Mutating a minibinder against a cytochrome c biogenesis protein domain

The binder covers a surface where beta strands carrying phenylalanine, isoleucine and arginine meet loops rich in proline and methionine. This surface belongs to the target, a cytochrome c-type biogenesis protein H Ig-like domain-containing protein from Nitrospirota.

Target sequence: MADKFLRRCGLLAFGVVLAVAASAQAEPAASVKPIGQSLAISGKVSIAPSLAGKGSATDTLFVFARETSGPPMPVAIMRATKKDLPFTFRLDDSNSMMPSRTLSSVAMVVIVARLSKSGQAMPQSGDLEGMSQPVKPGTDGVTIVIDRERP

Starting binder, 64 residues: QPITKKDAEDFMVEEAMEALKEQKRQKKEGKPSPEFKAGLKQFKKDAAQIKKGGRLQELLKLLN

Computed backbone of the complex, before any changes:
């Protein structure tokens, strides 16, 4: 008989502590909070002086956003040419490849600028690249410097 | 300017190549994760909307 009372007392004491853990469920929404209504990213792409003489003025420039913690497939993409550098860009949901994967639907992206000698979107050795820091959809003034050559 | 259909295919091919690298890595550990398998299934559906044949579909045959 005493064993049943001791078990009940022990369970009741630990049951009160569980109420604190339930309040933690309300906080993860901060990481999914979109900035602004149109959820675009804008900024400028330039090329490092040490690389500026490489390639052709007609080389294709790809500017794209990809998730920081997901598959490498871009959620927004556009193209321009090397002669357009320094290039002012805007990526939004109209630049999405798939209706199911849009810039507005993700929390964090990196903007990549790639100069392709072949004109193909497939990255190749010798293509020139630059990346932004991680940014949220809705960020303006993103700066990207093409500053490396793909091995 | 908007990307071309060729550009879209090329980005999907890049993703397929990265998925092949990840599959090889997970098979060294003895089992692909359920999350990887689910992502691969969705990727194959998306790839079919971009192109039904060619290099992309050849790479998808290597993903299992």
């Amino acid at each position: 008989m005493a064993d049943k009372f001791l078990r009940r007392c022990g369970l009741l004491a630990f049951g009160v502590v569980l109420a604190v853990a339930a309040s933690a469920q309300a906080e993860p929404a901060a990481s999914v909070k979109p900035i602004g209504q149109s959820l675009a990213i804008s900024g400028k792409v330039s090329i490092a002086p040490s690389l500026a003489g490489k390639g052709s003025a007609t080389d294709t420039l790809f500017v794209f956003a990809r998730e920081t913690s997901g598959p490498p497939m871009p959620v927004a993409i556009m193209r321009a040419t090397k002669k357009d550098l320094p290039f002012t860009f805007r990526l939004d949901d109209s630049n999405s490849m798939m209706p199911s994967r849009t810039l507005s639907s993700v929390a964090m992206v990196v903007i990549v600028a790639r100069l392709s000698k072949s004109g193909q979107a497939m990255p190749q050795s010798g293509d020139l690249e630059g990346m932004s820091q991680p940014v949220k959809p809705g960020t303006d003034g993103v700066t990207i410097v093409i500053d490396r050559e793909r091995p | 300017q908007p990307i071309t259909k060729k550009d879209a295919e090329d980005f999907m091919v890049e993703e397929a190549m990265e998925a092949l690298k990840e599959q090889k890595r997970q098979k060294k550990e003895g089992k692909p994760s359920p999350e990887f398998k689910a992502g691969l299934k969705q990727f194959k559906k998306d790839a079919a909307q971009i192109k039904k044949g060619g290099r992309l579909q050849e790479l998808l045959k290597l993903l299992n």

All structures here are modelled, and every effect on binding is a computed estimate that no experiment has checked. The starting binder is the current lead until a design improves on it.

Design 1. Q: Would G to R at position 39 tighten or loosen the grip on the target? A: Tighten it, the prediction says. G39, in the binder's second helix, has no steady target contact, whereas R39 rests against target P71. The long side chain probably reaches a loop that glycine cannot. This design becomes the current lead.

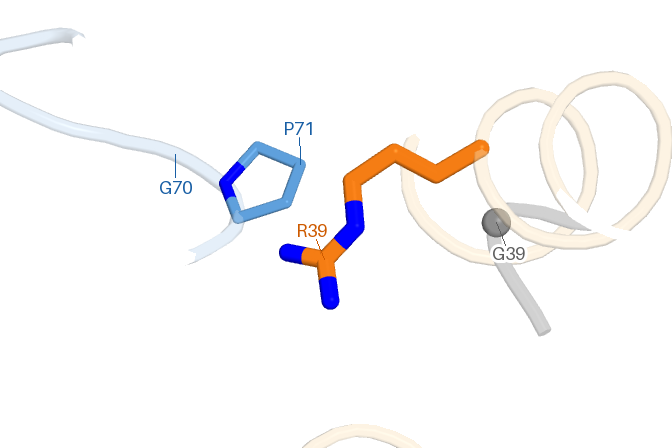
G to R at position 39 beside target G70 and P71, with the old side chain gray, the new one orange and target residues blue. In every panel, a dashed line is a polar contact in that particular model; the discussion ignores those that don't recur across predictions.

Design 2. Q: How does predicted affinity change with Q to M at position 1? A: It holds steady. Both residues at this end of the binder's opening loop form a backbone-to-backbone hydrogen bond with target R79, which needs no particular side chain. Methionine adds packing against R79 without evident benefit, so Q1 stays.

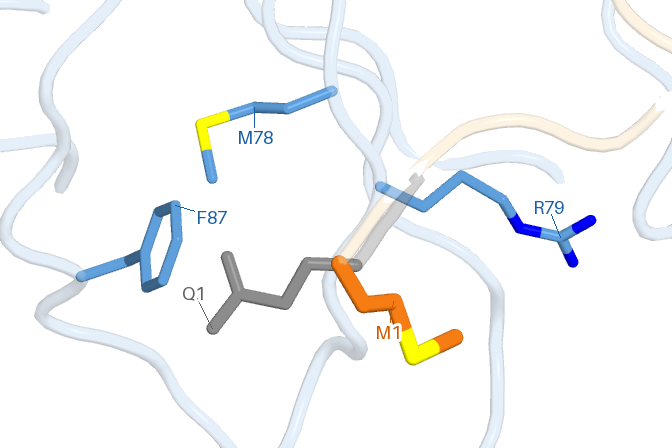
Q to M at position 1, with target M78, R79 and F87.

Design 3. Q: What do D to E at position 7 and Q to M at position 49 do to complex formation? A: It is predicted to be disfavoured. In the first helix, E7 keeps aspartate's contacts with target F62 and A121 and its salt bridge to R79, against which it now also packs. Binder position 49, in the second helix, moves from target M98 to P99, and binder E14 loses target M122. Neither mutation can be blamed alone, and neither is kept.

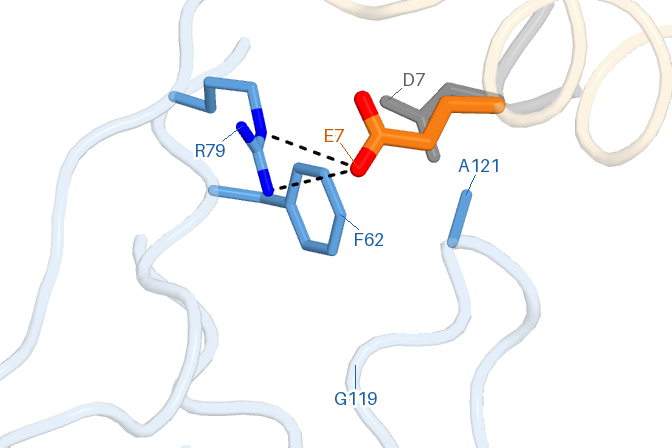
D to E at position 7, with target F62, R79, G119 and A121.

Design 4. Q: Would D to R at position 10 tighten or loosen the grip? A: Loosen it greatly, by prediction. D10 in the first helix lies against target A121 and M122. The arginine design cannot be placed on the target with confidence, so its contacts are unknown. A long, positive side chain may be a poor fit beside this loop.

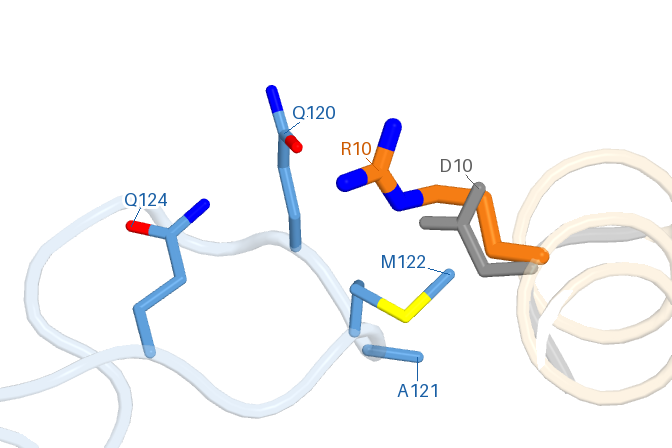
D to R at position 10, laid onto the earlier design's pose, with target Q120, A121, M122 and Q124.

Design 5. Q: How does predicted affinity respond to I to M at position 3? A: It falls. I3 in the opening loop touches target I77, M78 and M97, and methionine gives up M78. Branched isoleucine may fit against this strand better than a flexible, unbranched chain.

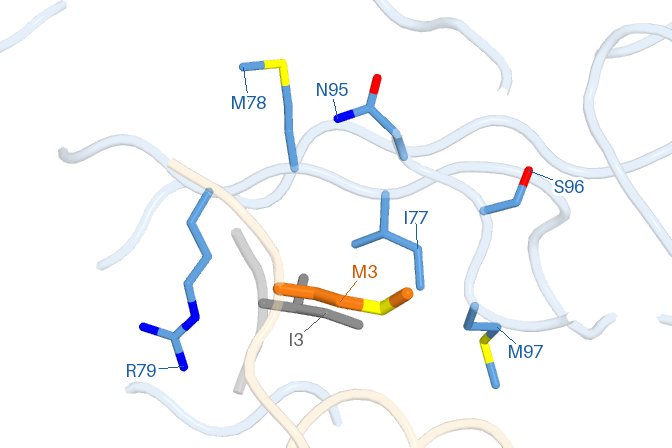
I to M at position 3, with target residues including I77, M78 and M97.

Design 6. Q: What does D to I at position 46 do to complex formation? A: It is predicted to be disfavoured. D46 in the second helix lies against target M98 and hydrogen bonds to target S100. Isoleucine keeps the packing but cannot supply that bond, suggesting that the polar group matters.

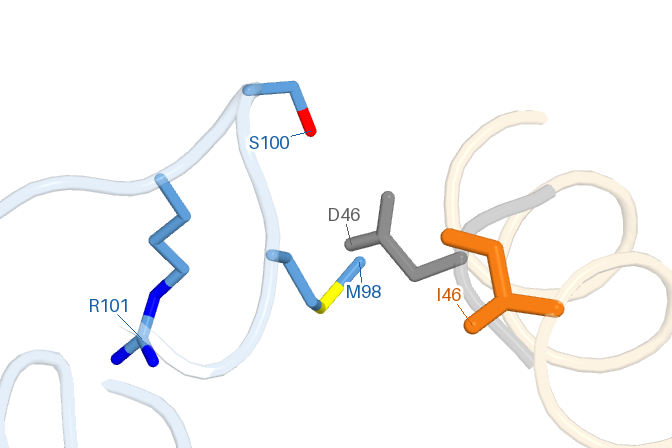
D to I at position 46, with target M98, S100 and R101.

Design 7. Q: Would E to L at position 15 tighten or loosen the grip? A: It is expected to tighten it. This first-helix position stays against target P72 and M73 but loses a hydrogen bond to the M73 backbone. Binder I3 gains target R79, binder A8 gains target M97, and binder F11 trades target M97 for F62. The proline and methionine surface plausibly prefers an uncharged, hydrophobic neighbour. L15 joins R39 in the current lead.

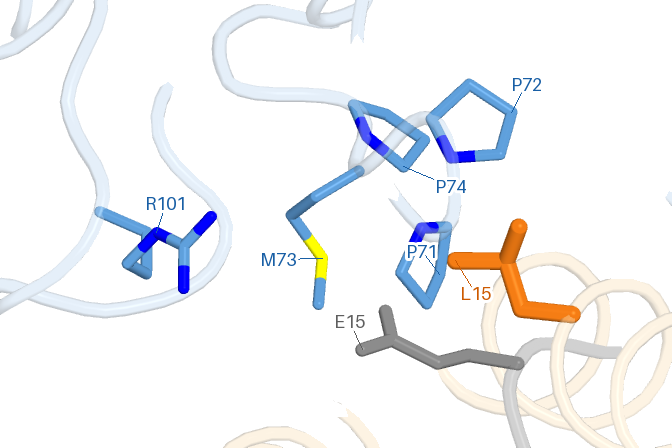
E to L at position 15, with target P71 through P74 and R101.

Design 8. Q: What change in predicted affinity follows D to K at position 46? A: It falls sharply. In the current lead, D46 contacts target M73, M98 and R101, forming a salt bridge with the arginine. Lysine keeps only M98, and the binder shifts: its I3 loses target R79, while its A8 and I50 lose target M97. Repulsion between lysine and target R101 is a likely cause.

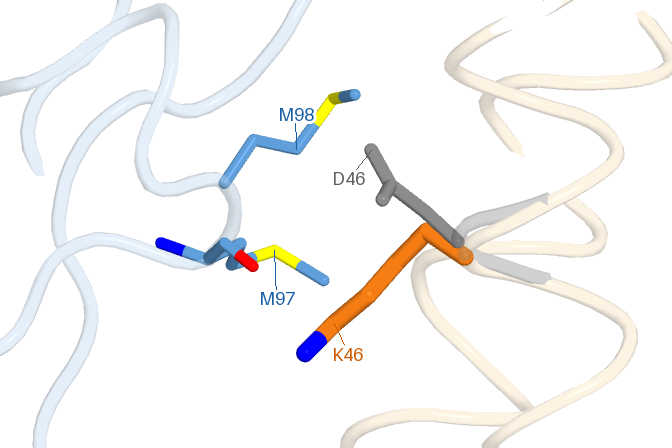
D to K at position 46, the old binder laid onto the new pose, with target M97 and M98.

Design 9. Q: How do D to E at position 10 and F to Y at position 11 affect complex formation? A: It is predicted to be strongly disfavoured. In the first helix, E10 loses aspartate's hold on target A121 and M122. Y11 keeps target P74 and A121 and gains P123, but leaves F62, F64 and I77. Binder I3 and D7 also lose strand contacts, although binder Q49 gains a hydrogen bond to the target S100 backbone. The hydroxyl may suit this nonpolar patch poorly, but the longer acid could also be responsible.

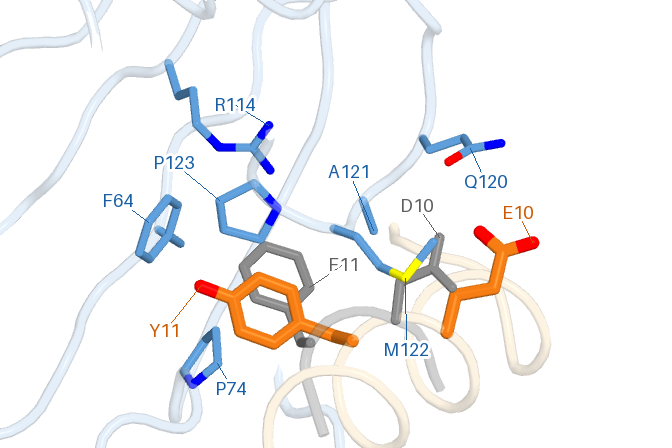
F to Y at position 11 and D to E at position 10, with target residues including F64, P74, A121 and M122.

Design 10. Q: Would Q to M at position 1 with D to Y at position 46 tighten or loosen the grip? A: Loosen it considerably, as modelled. M1 again keeps the backbone bond and adds packing with target R79. Y46 retains target M73, M98 and R101 but loses the salt bridge. Other contacts rearrange, with binder F11 leaving target P74 and binder E18 pairing with target R66. Since M1 alone is neutral in an earlier lead, losing the acid at position 46 is the likelier explanation.

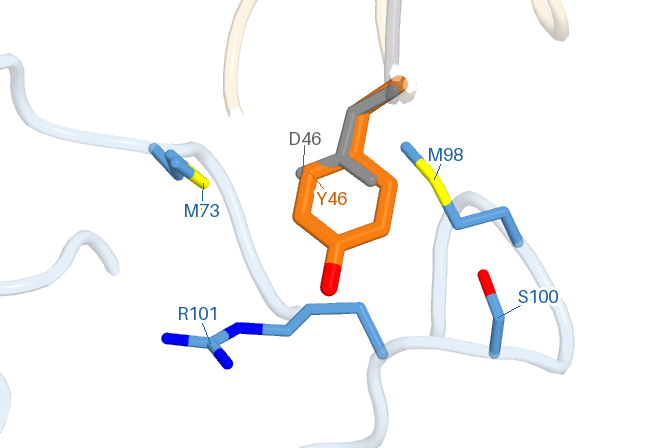
D to Y at position 46, the old binder laid onto the new pose, with target M73, M98, S100 and R101.

Design 11. Q: How does predicted affinity change with L to Y at position 15 and E to D at position 18? A: It rises. Y15 extends leucine's contact with target P72 and M73 to P71 and P74. One helical turn along, D18 grazes target P71, where E18 has no steady contact. Binder F11, E22 and Q42 gain packing, while I3, M12 and D46 lose some. Aromatic rings stack well on prolines, which may help, but the mutations are not tested separately. Both enter the current lead.

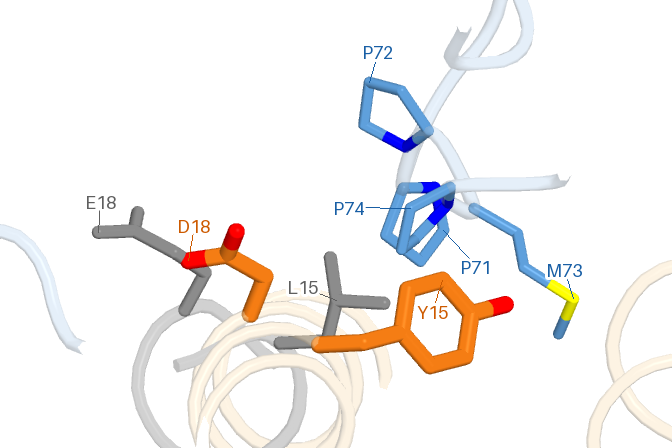
L to Y at position 15 and E to D at position 18, with target P71 through P74.

Design 12. Q: What does D to W at position 18 do to complex formation? A: It is predicted to be heavily disfavoured. Where aspartate only brushes target P71, tryptophan covers G70, P71 and P72. Binder R39 gains target P71, but binder F11, Y15 and E22 lose target F62, P72 and P71, respectively. The bulky ring seems to win its contacts at its neighbours' expense.

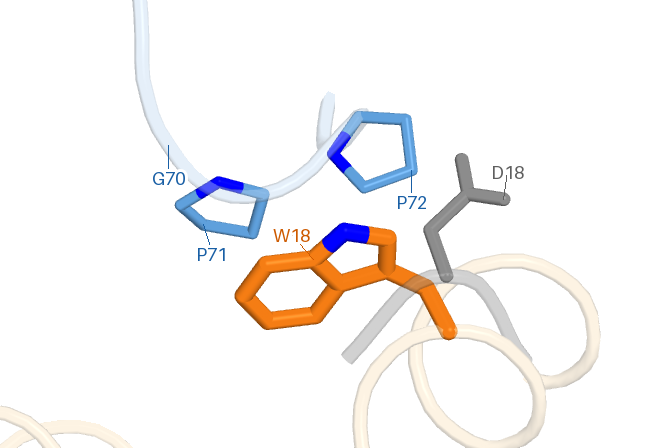
D to W at position 18, with target G70, P71 and P72.

Design 13. Q: Would E to P at position 14 tighten or loosen the grip? A: A much looser grip is predicted. E14 forms a salt bridge with target R114 and lies against M122 and P123, whereas proline keeps only M122. Among other rearrangements, binder Y15 and E22 lose target P71. Proline removes the charge and, lacking a backbone amide hydrogen, may also distort the first helix.

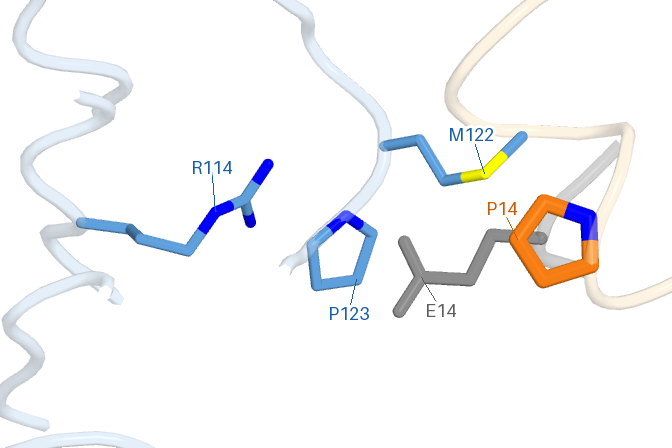
E to P at position 14, with target R114, M122 and P123.

Design 14. Q: How does predicted affinity respond to I to Y at position 3? A: It holds steady. Tyrosine keeps target I77, exchanges M78 for N95, S96 and M97, and hydrogen bonds to the S96 backbone. Meanwhile, binder F11 loses target F62. The gains and losses may cancel, and I3 stays.

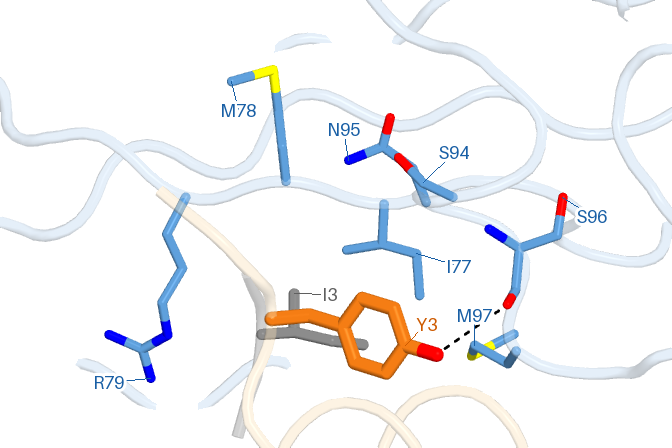
I to Y at position 3, with target I77 through R79 and S94 through M97.

Design 15. Q: How does Q to E at position 1 affect complex formation? A: It is predicted to be disfavoured. Glutamate preserves the backbone bond and packing that Q1 now has with target R79, and even adds a salt bridge to it. These contacts do not explain the decline.

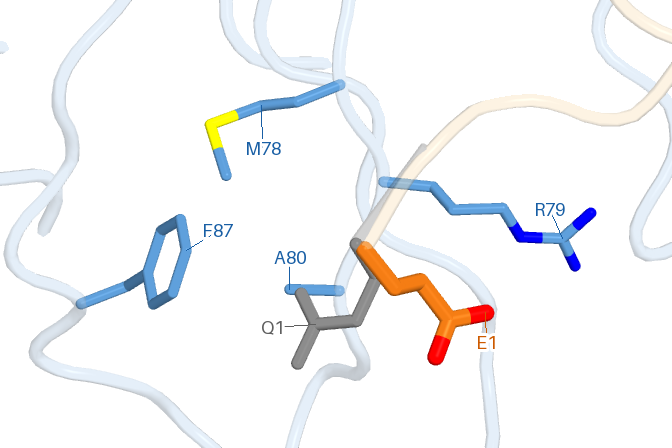
Q to E at position 1, with target M78, R79, A80 and F87.

Design 16. Q: Would P to Q at position 2 tighten or loosen the grip? A: Likely neither, according to the prediction. Both residues only skim target R79 from the opening loop, so there is probably little to gain or lose. P2 stays.

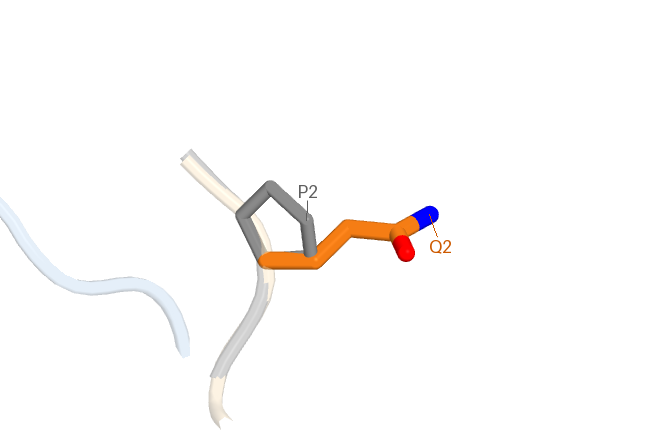
P to Q at position 2, with no target residue near enough to draw.

Design 17. Q: What change in predicted affinity follows A to T at position 19? A: It falls. A19 lightly touches target P71, while threonine has no steady contact. Binder F11, M12 and Y15 lose target F62, M98 and P72, respectively, although binder D18, D46 and Q49 gain contacts. Beta-branched threonine suits helices less well than alanine and may unsettle the first helix.

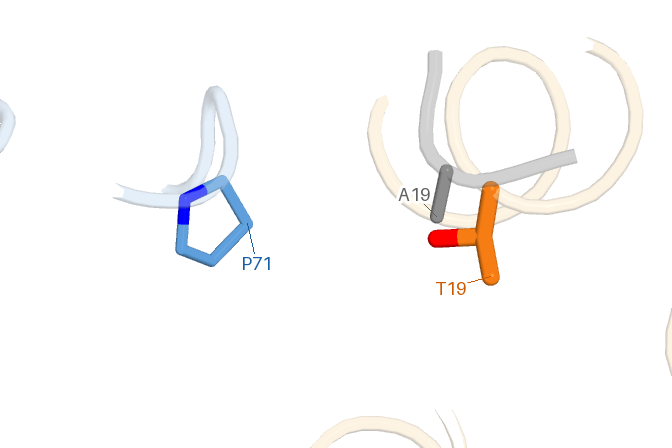
A to T at position 19, with target P71.

Design 18. Q: What does D to S at position 7 do to complex formation? A: It is predicted to be disfavoured. Serine loses the salt bridge to target R79 and scarcely reaches F62 and A121, against which aspartate packs. In the binder's opening loop, P2 and I3 gain contacts while Q1 loses packing. The missing charge and shorter reach probably account for the decline.

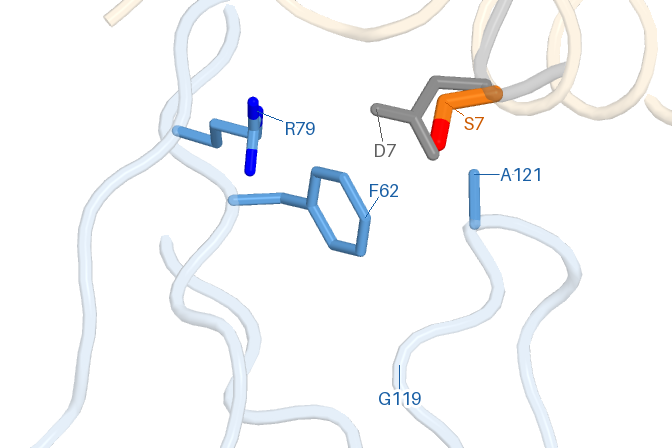
D to S at position 7, with target F62, R79, G119 and A121.

The best overall is design 11, which is predicted to bind far better than the start. It carries G to R at position 39, E to Y at position 15 (by way of L) and E to D at position 18.

Final sequence: QPITKKDAEDFMVEYAMDALKEQKRQKKEGKPSPEFKARLKQFKKDAAQIKKGGRLQELLKLLN

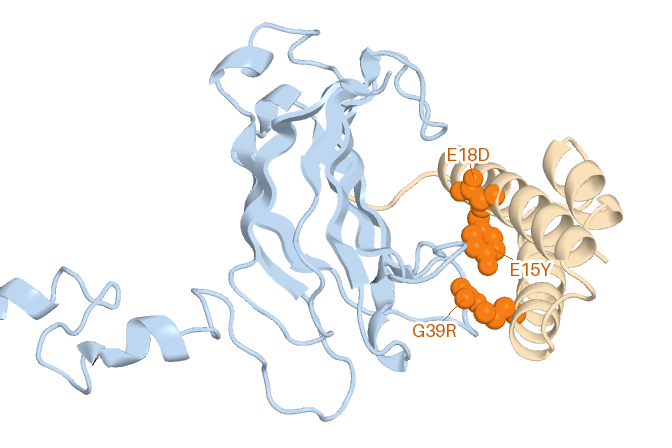
The whole final complex, with the target pale blue, the binder pale orange and side chains that differ from the start as orange spheres.

Against this target, the predictions favour a hydrophobic centre bordered by well-placed charges. In the confidently modelled final interface, binder F11 sits among target F62, F64, P74, I77, M97 and A121, and binder Y15 spans target P71 through P74, where an uncharged, hydrophobic or aromatic side chain appears preferred. Binder position 3 accepts isoleucine or tyrosine beside target I77. Binder M12, V13, E22, F36, Q42 and F43 add packing, although no design tests them.

Around that centre, the predictions favour keeping the binder's acids: D7 at target R79, D10 at target A121 and M122, E14 at target R114, and D46 near target S100 and R101. They also favour binder R39, which ends up forming a salt bridge with target E67 and a hydrogen bond to the target P71 backbone.

The predictions weigh most heavily against positive charge at binder positions 10 and 46, proline at 14, tryptophan at 18, and the pairs E10 with Y11 and M1 with Y46. They also disfavour binder E1, M3, S7, T19, I46 and the pair E7 with M49. An added contact alone is no assurance of better predicted binding, so each mutation is best judged across the whole interface.